# Fitting a nanobody to the ATP synthase epsilon chain

A phenylalanine stands out on one strand of the ATP synthase epsilon chain, offering an aromatic ring at a site that mixes greasy and charged side chains. Here a nanobody is varied against that site. All structures are modelled, so read every effect on binding as a prediction rather than a measurement.

Target: MAELNVEIVSEERSIWSGAASAVSARTVNGEIGILPGHTPMLAVLGDGEVVVRTTDGGTVTAQAHGGFFSVDHDRVVIAATSARLGDAAAA

Starting nanobody: QVQLQESGGGLVQPGGSLRLSCAASGYTSGLIAANWVRQAPGEGREWVSGILADSGNTYYADSVKGRFTIARDNVKNTLYLLMDSLKSDDTAVYYCARAVRDSPLGDLGLYWGQGTQVTVSS

Here is the predicted structure of the unmutated complex.
Amino acid sequence: MAELNVEIVSEERSIWSGAASAVSARTVNGEIGILPGHTPMLAVLGDGEVVVRTTDGGTVTAQAHGGFFSVDHDRVVIAATSARLGDAAAA
Amino acid sequence: QVQLQESGGGLVQPGGSLRLSCAASGYTSGLIAANWVRQAPGEGREWVSGILADSGNTYYADSVKGRFTIARDNVKNTLYLLMDSLKSDDTAVYYCARAVRDSPLGDLGLYWGQGTQVTVSS
Repeated sequence: MAELNVEIVSEERSIWSGAASAVSARTVNGEIGILPGHTPMLAVLGDGEVVVRTTDGGTVTAQAHGGFFSVDHDRVVIAATSARLGDAAAA
Repeated sequence: QVQLQESGGGLVQPGGSLRLSCAASGYTSGLIAANWVRQAPGEGREWVSGILADSGNTYYADSVKGRFTIARDNVKNTLYLLMDSLKSDDTAVYYCARAVRDSPLGDLGLYWGQGTQVTVSS
């Protein structure tokens, strides 16, 4: 089945990577959602949450601040100035 | 290790042109995306333009669309920003930022150059 190859990186190293059925992120112009087959796109990452729907049915969240979001031939890269996995404890 | 070096900045009059270059070393392939970002004195960083490696699609901030052109030379591993019709508002340090995988099985990373100064003054 169609899937996205997602990488979330900070300036130093990979924060998370894996296969996904969908990704959403906050850009400076609003929220965007990416599904497999999305046309190439580059956006400026705003402050906010990146949500990854994994192909195994799970959800991964990360907080990202600054940087770039790209999708190109089903490769999604979130290259943030700072990022951390944002799960821990729900409020 | 990945290193980026910008060059081509300088002092120009309004309406002038410059070509910035960003040479990269420390990888042979594995570029995902490349961007130009600028920072004016006392301000935050402002994204200017970007290019996707696979598709080759280019993108521009509204403030520079129609005046700036991003291009890359894959053989020289160099990124360019062609700047025409420069205005005083374009005065800034211009940085090259790249998302690069440094080897076929290596880690992806976000790398920055040290910047080149562009000054547009009458």

Numbering runs sequentially along each chain, with no antibody scheme. The phenylalanine is target Phe68, which initially meets binder Asn35, Val37, Trp47 and Leu110. The nanobody's CDR2 loop lies against target Pro40 to Leu42 and Asp72, while CDR3 reaches target Glu7, Val9 and Glu11. Each variant is compared with its parent, the best design so far.

## S55R/D107T

What happens when S55R in CDR2 joins D107T in CDR3? Predicted binding is much weaker. Binder Ser55 rests on target Pro40 and makes a backbone hydrogen bond to Asp72, whereas binder Asp107 has no steady partner. The variant cannot be placed reliably, and neither swap can be blamed alone.

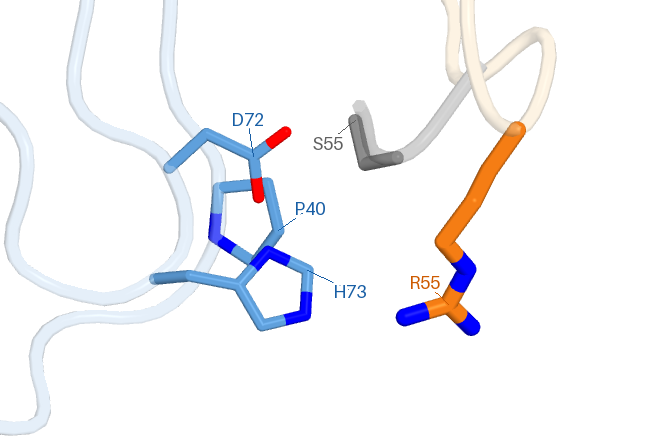
S55R beside target Pro40, Asp72 and His73, with the old side chain gray, the new one orange and target residues blue. Dashes in these pictures mark polar contacts in a single prediction; the description keeps to bonds found in a majority of the models.

## D54E

Does lengthening a CDR2 acid with D54E matter? The modelled interface improves, and this variant becomes the parent. Binder Asp54 sits near the like charge of target Asp72. Glu54 does too, but adds a backbone hydrogen bond to it, packing against target His73 and a salt bridge with target Arg75. The extra methylene probably supplies the reach.

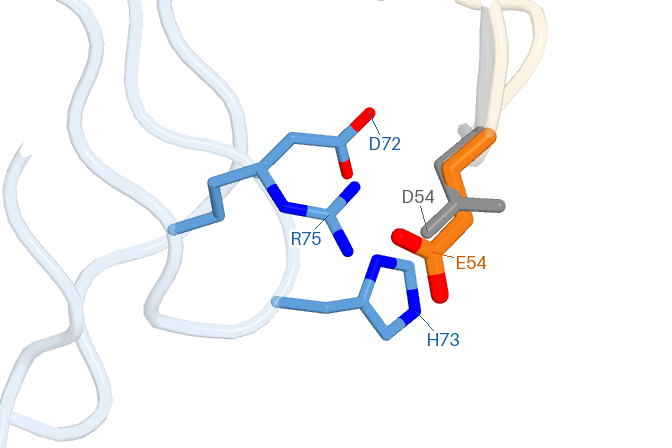
D54E with target Asp72, His73 and Arg75.

## G109L

What does G109L do in CDR3? The swap is computed to be favorable and is carried forward. Glycine only grazes the target, while leucine lies against target Glu12 and Arg13, whose charged side chains have hydrocarbon stems. That packing apparently outweighs the contacts that binder Leu110 and Tyr111 lose with target Glu12.

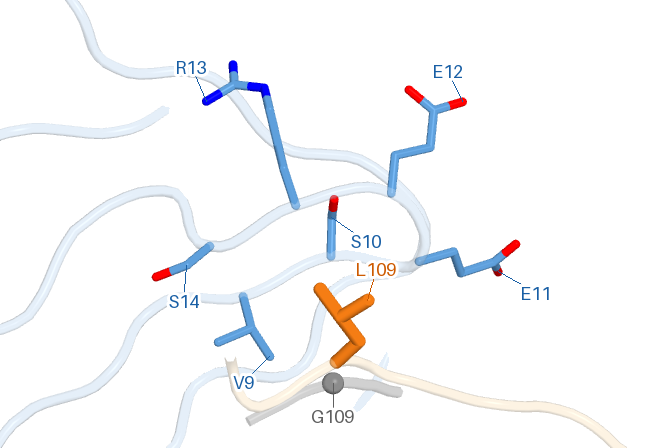
G109L along target Val9 to Ser14.

## L109I

Can an isomer serve instead, through L109I? The modelled interface deteriorates sharply, leaving no dependable pose. Isoleucine branches closer to the backbone, which may prevent the fit leucine finds against target Glu12 and Arg13.

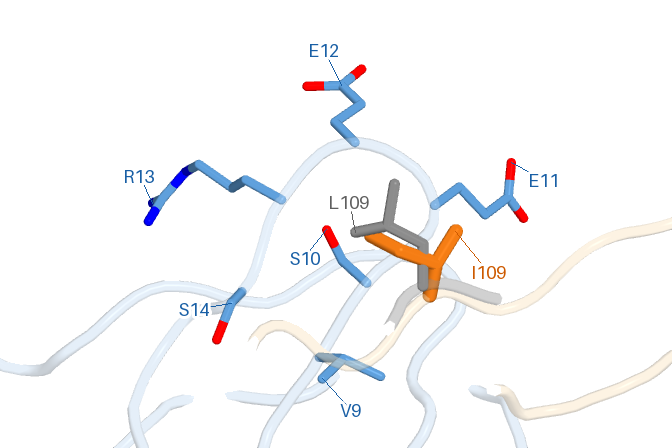
L109I laid onto the parent's pose, beside target Val9 to Ser14.

## E54S

How does the small, neutral side chain of E54S fare? Predicted binding is far weaker. The swap removes a like charge near target Asp72, but serine may be too short to reach target His73 as glutamate does. The variant's placement is too uncertain to confirm this.

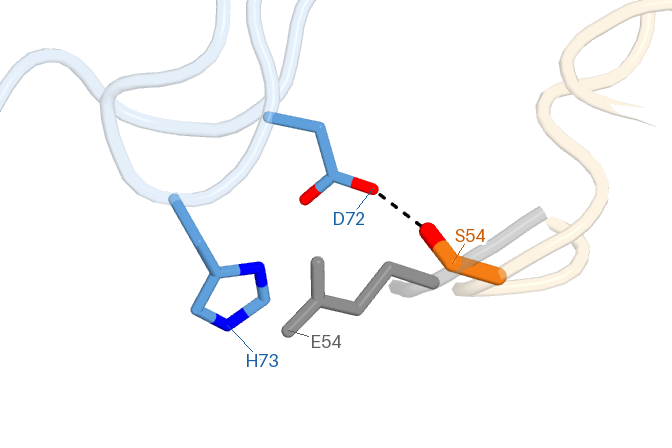
E54S near target Asp72 and His73.

## L110A

What follows from trimming CDR3 with L110A? The change is computed to be strongly unfavorable. Binder Leu110 touches target Glu11, Phe68, Ala79 and Ala80. Alanine keeps the backbone hydrogen bond with target Ser10 and rests on Ser10 and Ala79, but misses Phe68. Binder Val37 and Trp47 also leave the ring as Ala99 meets it, suggesting a shifted core.

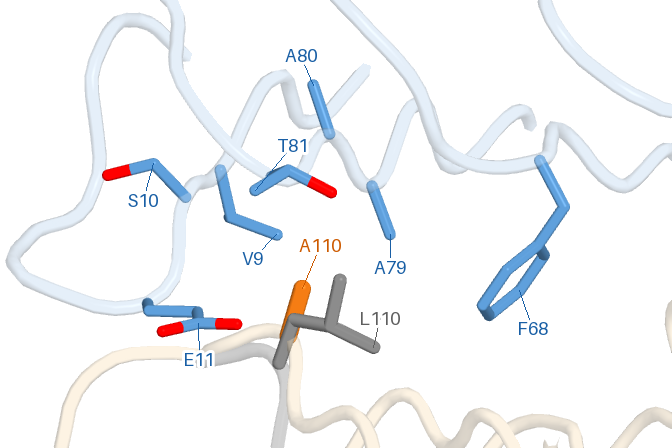
L110A among target Ser10, Glu11, Phe68 and Ala79.

## L109T

Does a polar side chain, introduced by L109T, suit the target loop? Predicted binding weakens greatly, and no trustworthy pose emerges. Threonine is shorter than leucine and branches like isoleucine, so it may cover target Glu12 and Arg13 poorly.

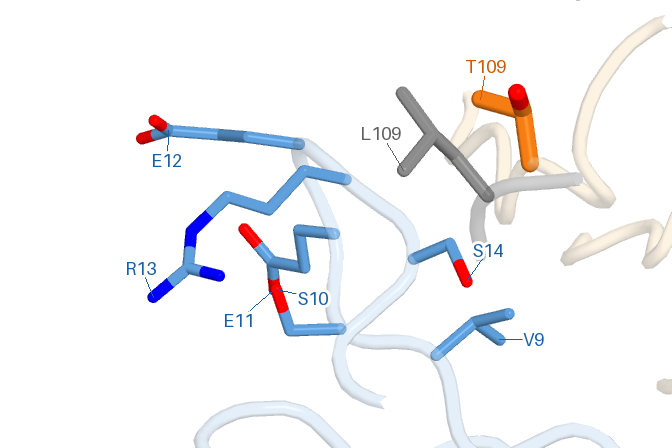
L109T along target Val9 to Ser14.

## N35Y

What if N35Y gives CDR1 an extra ring? The modelled interface deteriorates. Tyrosine keeps asparagine's contact with target Phe68 and adds Leu42, while binder Arg45 gains a salt bridge to target Glu11. However, binder Ile32 and Leu52 lose target Val77 and Leu42 respectively, and binder Ser55 loses a hydrogen bond to target Asp72. The bulk seems to displace other contacts.

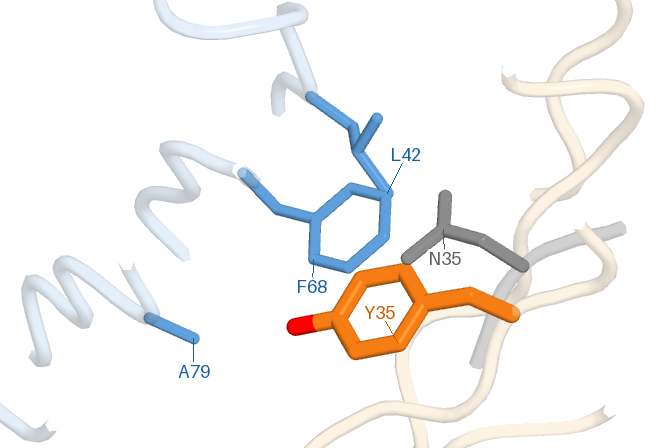
N35Y with target Leu42, Phe68 and Ala79.

## A53R/L110V

How does the pair A53R/L110V behave? It is computed to be highly unfavorable, with no reliable placement. Binder Ala53 only brushes target Asp72, while binder Leu110 sits against target Phe68. Arginine might crowd CDR2, or valine might fall short of the ring, but this variant cannot separate the two.

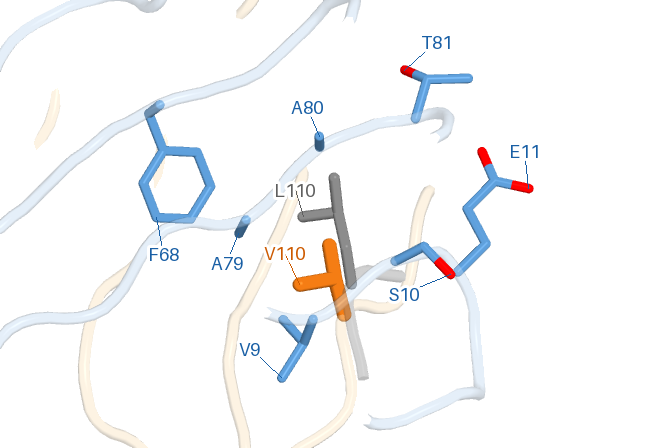
L110V among target Ser10, Glu11, Phe68 and Ala79.

## L110Y

Is there room for the aromatic side chain of L110Y? Predicted binding is much weaker. Tyrosine retains leucine's packing partners but loses the backbone hydrogen bond with target Ser10. Binder Val37, Trp47 and Ala97 all come off target Phe68, although Ala33 gains it. The larger residue may wedge the framework away.

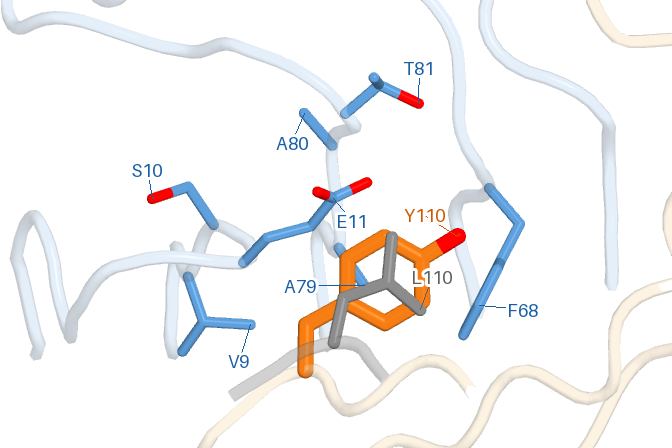
L110Y beside target Ser10, Phe68, Ala79 and Ala80.

## E54R

What does reversing a charge with E54R bring? The modelled interface deteriorates severely. Arginine could in principle pair with target Asp72, but it is bulkier than the glutamate that fits against target His73, and target Arg75 is nearby. Without a credible pose, the cause stays open.

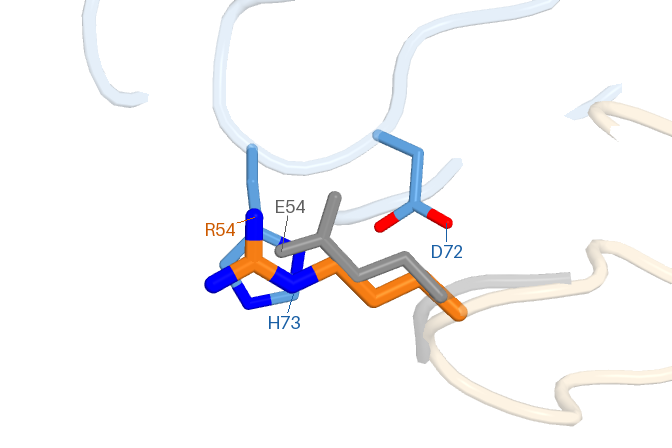
E54R near target Asp72 and His73.

## L110H

How about a smaller, polar ring, with L110H? This swap is computed to be very unfavorable. Histidine touches target Phe68 and Ala79 but gives up Glu11, Ala80 and the backbone bond with Ser10. Binder Val37 and Trp47 again lose target Phe68, and binder Ile32 loses target Val77. Leucine's particular shape appears to matter.

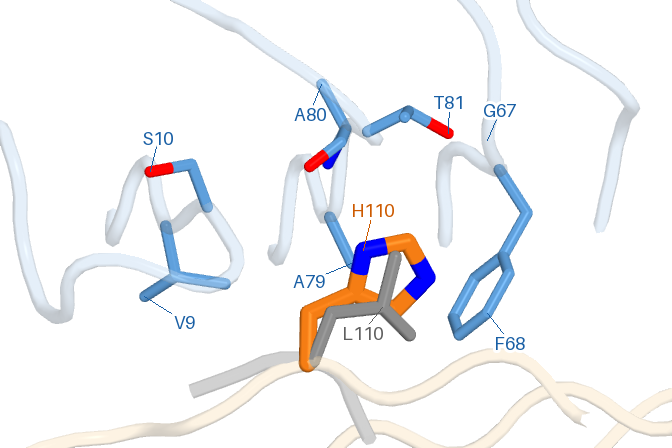
L110H among target Ser10, Gly67, Phe68 and Ala79.

## N35R

Can CDR1 take a long, charged residue through N35R? Predicted binding becomes far weaker. Arginine touches target Phe68 as asparagine does, but binder Val37 and Trp47 no longer do, and binder Ser55 loses a hydrogen bond to target Asp72. Bulk and charge probably both suit this greasy patch poorly.

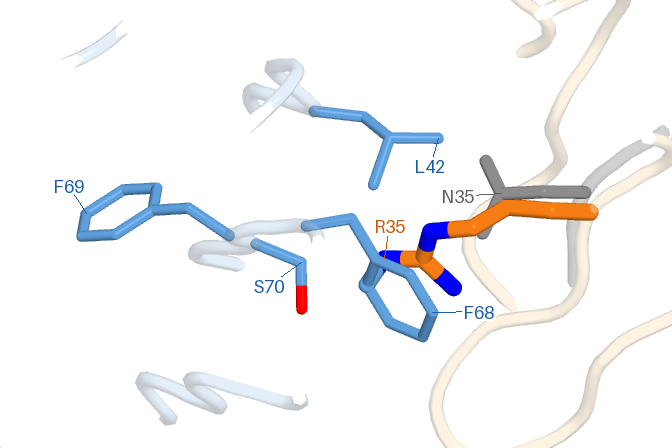
N35R with target Leu42, Phe68, Phe69 and Ser70.

## A33Q/D107E

What comes of lengthening two side chains with A33Q/D107E? Predicted binding is stronger, and both swaps join Glu54 and Leu109 in the parent. Binder Ala33 hardly reaches the target, whereas Gln33 hydrogen bonds to target Ser70. Binder Glu107 keeps aspartate's packing against target Ser14 and adds a hydrogen bond to its backbone. Either bond, or both, could explain the gain.

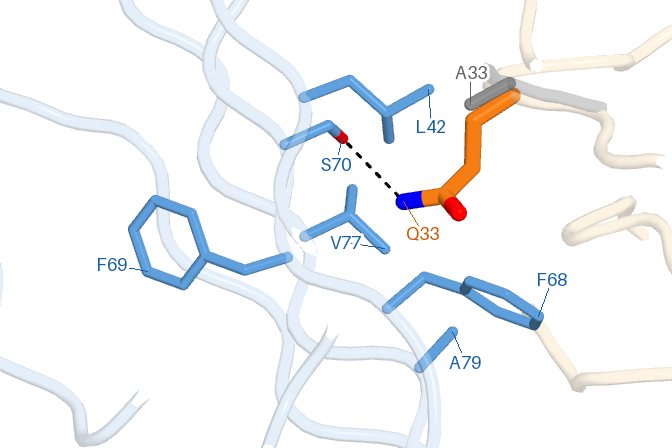
A33Q beside target Leu42, Phe68, Ser70 and Val77.

## N35Y alongside Gln33

Does N35Y act differently in this parent? The modelled interface deteriorates again, this time greatly. Tyrosine simply keeps the contact with target Phe68. Binder Gln33 replaces Ile32 on target Val77, and binder Arg45 pairs with target Glu11. Meanwhile binder Ala97 leaves target Phe68 and binder Leu110 loses its backbone bond with target Ser10, which again suggests crowding.

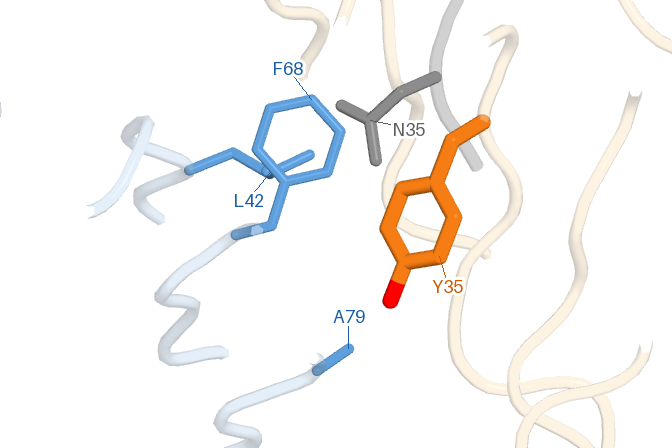
N35Y near target Leu42, Phe68 and Ala79.

## Q33A/E54D

What if Q33A/E54D restores two starting residues? The combination is computed to be strongly unfavorable. Binder Ala33 cannot keep glutamine's hydrogen bond to target Ser70. Binder Asp54 loses target His73 and the backbone bond to Asp72, yet stays near that like charge. Both losses plausibly contribute.

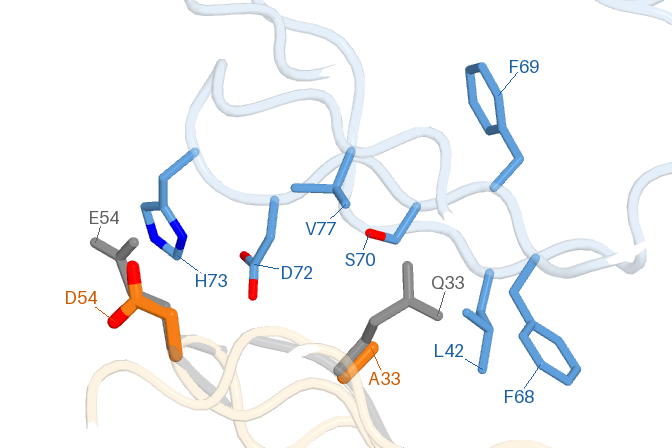
Q33A/E54D with target Phe68, Ser70, Asp72 and His73.

## Q33A/L109G

And what of a different pair of reversions, Q33A/L109G? Predicted binding is weaker. The hydrogen bond to target Ser70 disappears, as does leucine's packing against target Arg13. Binder Glu107 also loses its bond to the backbone of target Ser14, perhaps because glycine loosens CDR3, though neither swap is tested alone here.

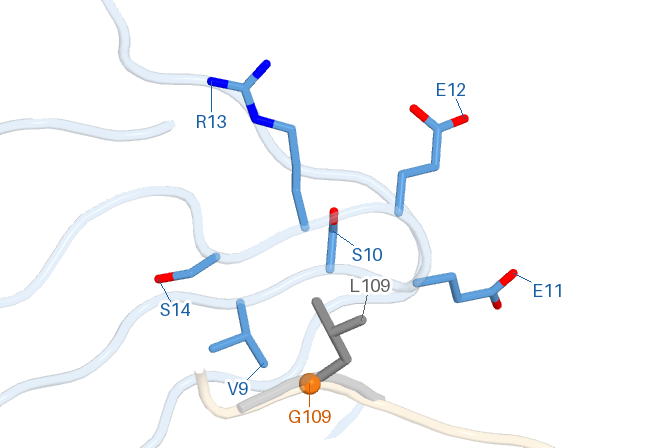
L109G along target Val9 to Ser14.

## The resulting design: A33Q/D54E/D107E/G109L

The best design overall carries A33Q/D54E/D107E/G109L. Its interface is modelled with confidence, and its predicted binding is much stronger than that of the starting nanobody.

Final nanobody: QVQLQESGGGLVQPGGSLRLSCAASGYTSGLIQANWVRQAPGEGREWVSGILAESGNTYYADSVKGRFTIARDNVKNTLYLLMDSLKSDDTAVYYCARAVRDSPLGELLLYWGQGTQVTVSS

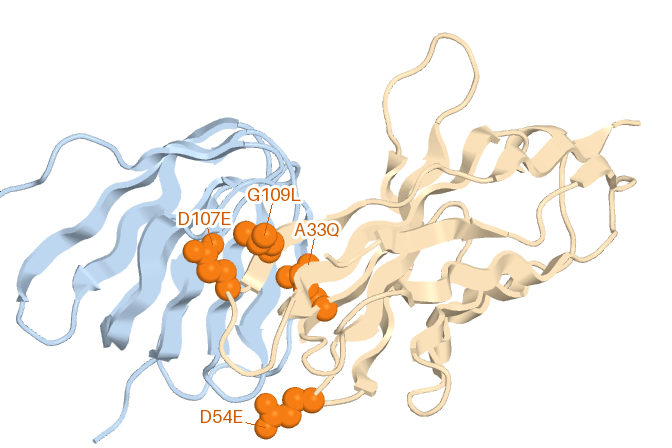
The whole final complex, with the target pale blue, the binder pale orange and the side chains changed from the start as orange spheres.

## What this target wants from a binder

The predictions favor a snug, largely hydrophobic enclosure for target Phe68, built from binder Asn35, Val37, Trp47, Ala97, Leu110 and Trp112. Leucine is preferred at binder position 110, where it combines that packing with a backbone bond to target Ser10. Alanine, tyrosine and histidine there all cost framework contacts with the ring. At binder position 35, compact asparagine is favored over tyrosine or arginine.

Around this core, the models favor side chains with enough reach. Glutamate at binder position 54 meets target His73 and fares better than aspartate, serine or arginine, even though its salt bridge to target Arg75 does not persist. Leucine at binder position 109 covers target Arg13 and is preferred to glycine, isoleucine or threonine. Binder Gln33 and Glu107, favored as a pair, supply hydrogen bonds to target Ser70 and Ser14.

Binder Leu52 and Tyr59 cover target Pro40 to Leu42, while binder Arg101 and Leu108 engage target Glu7, but no alternatives are tested there. Above all, the predictions argue against gaining one contact at the expense of the packing around target Phe68, and against choosing a residue for its charge or greasiness without considering its shape.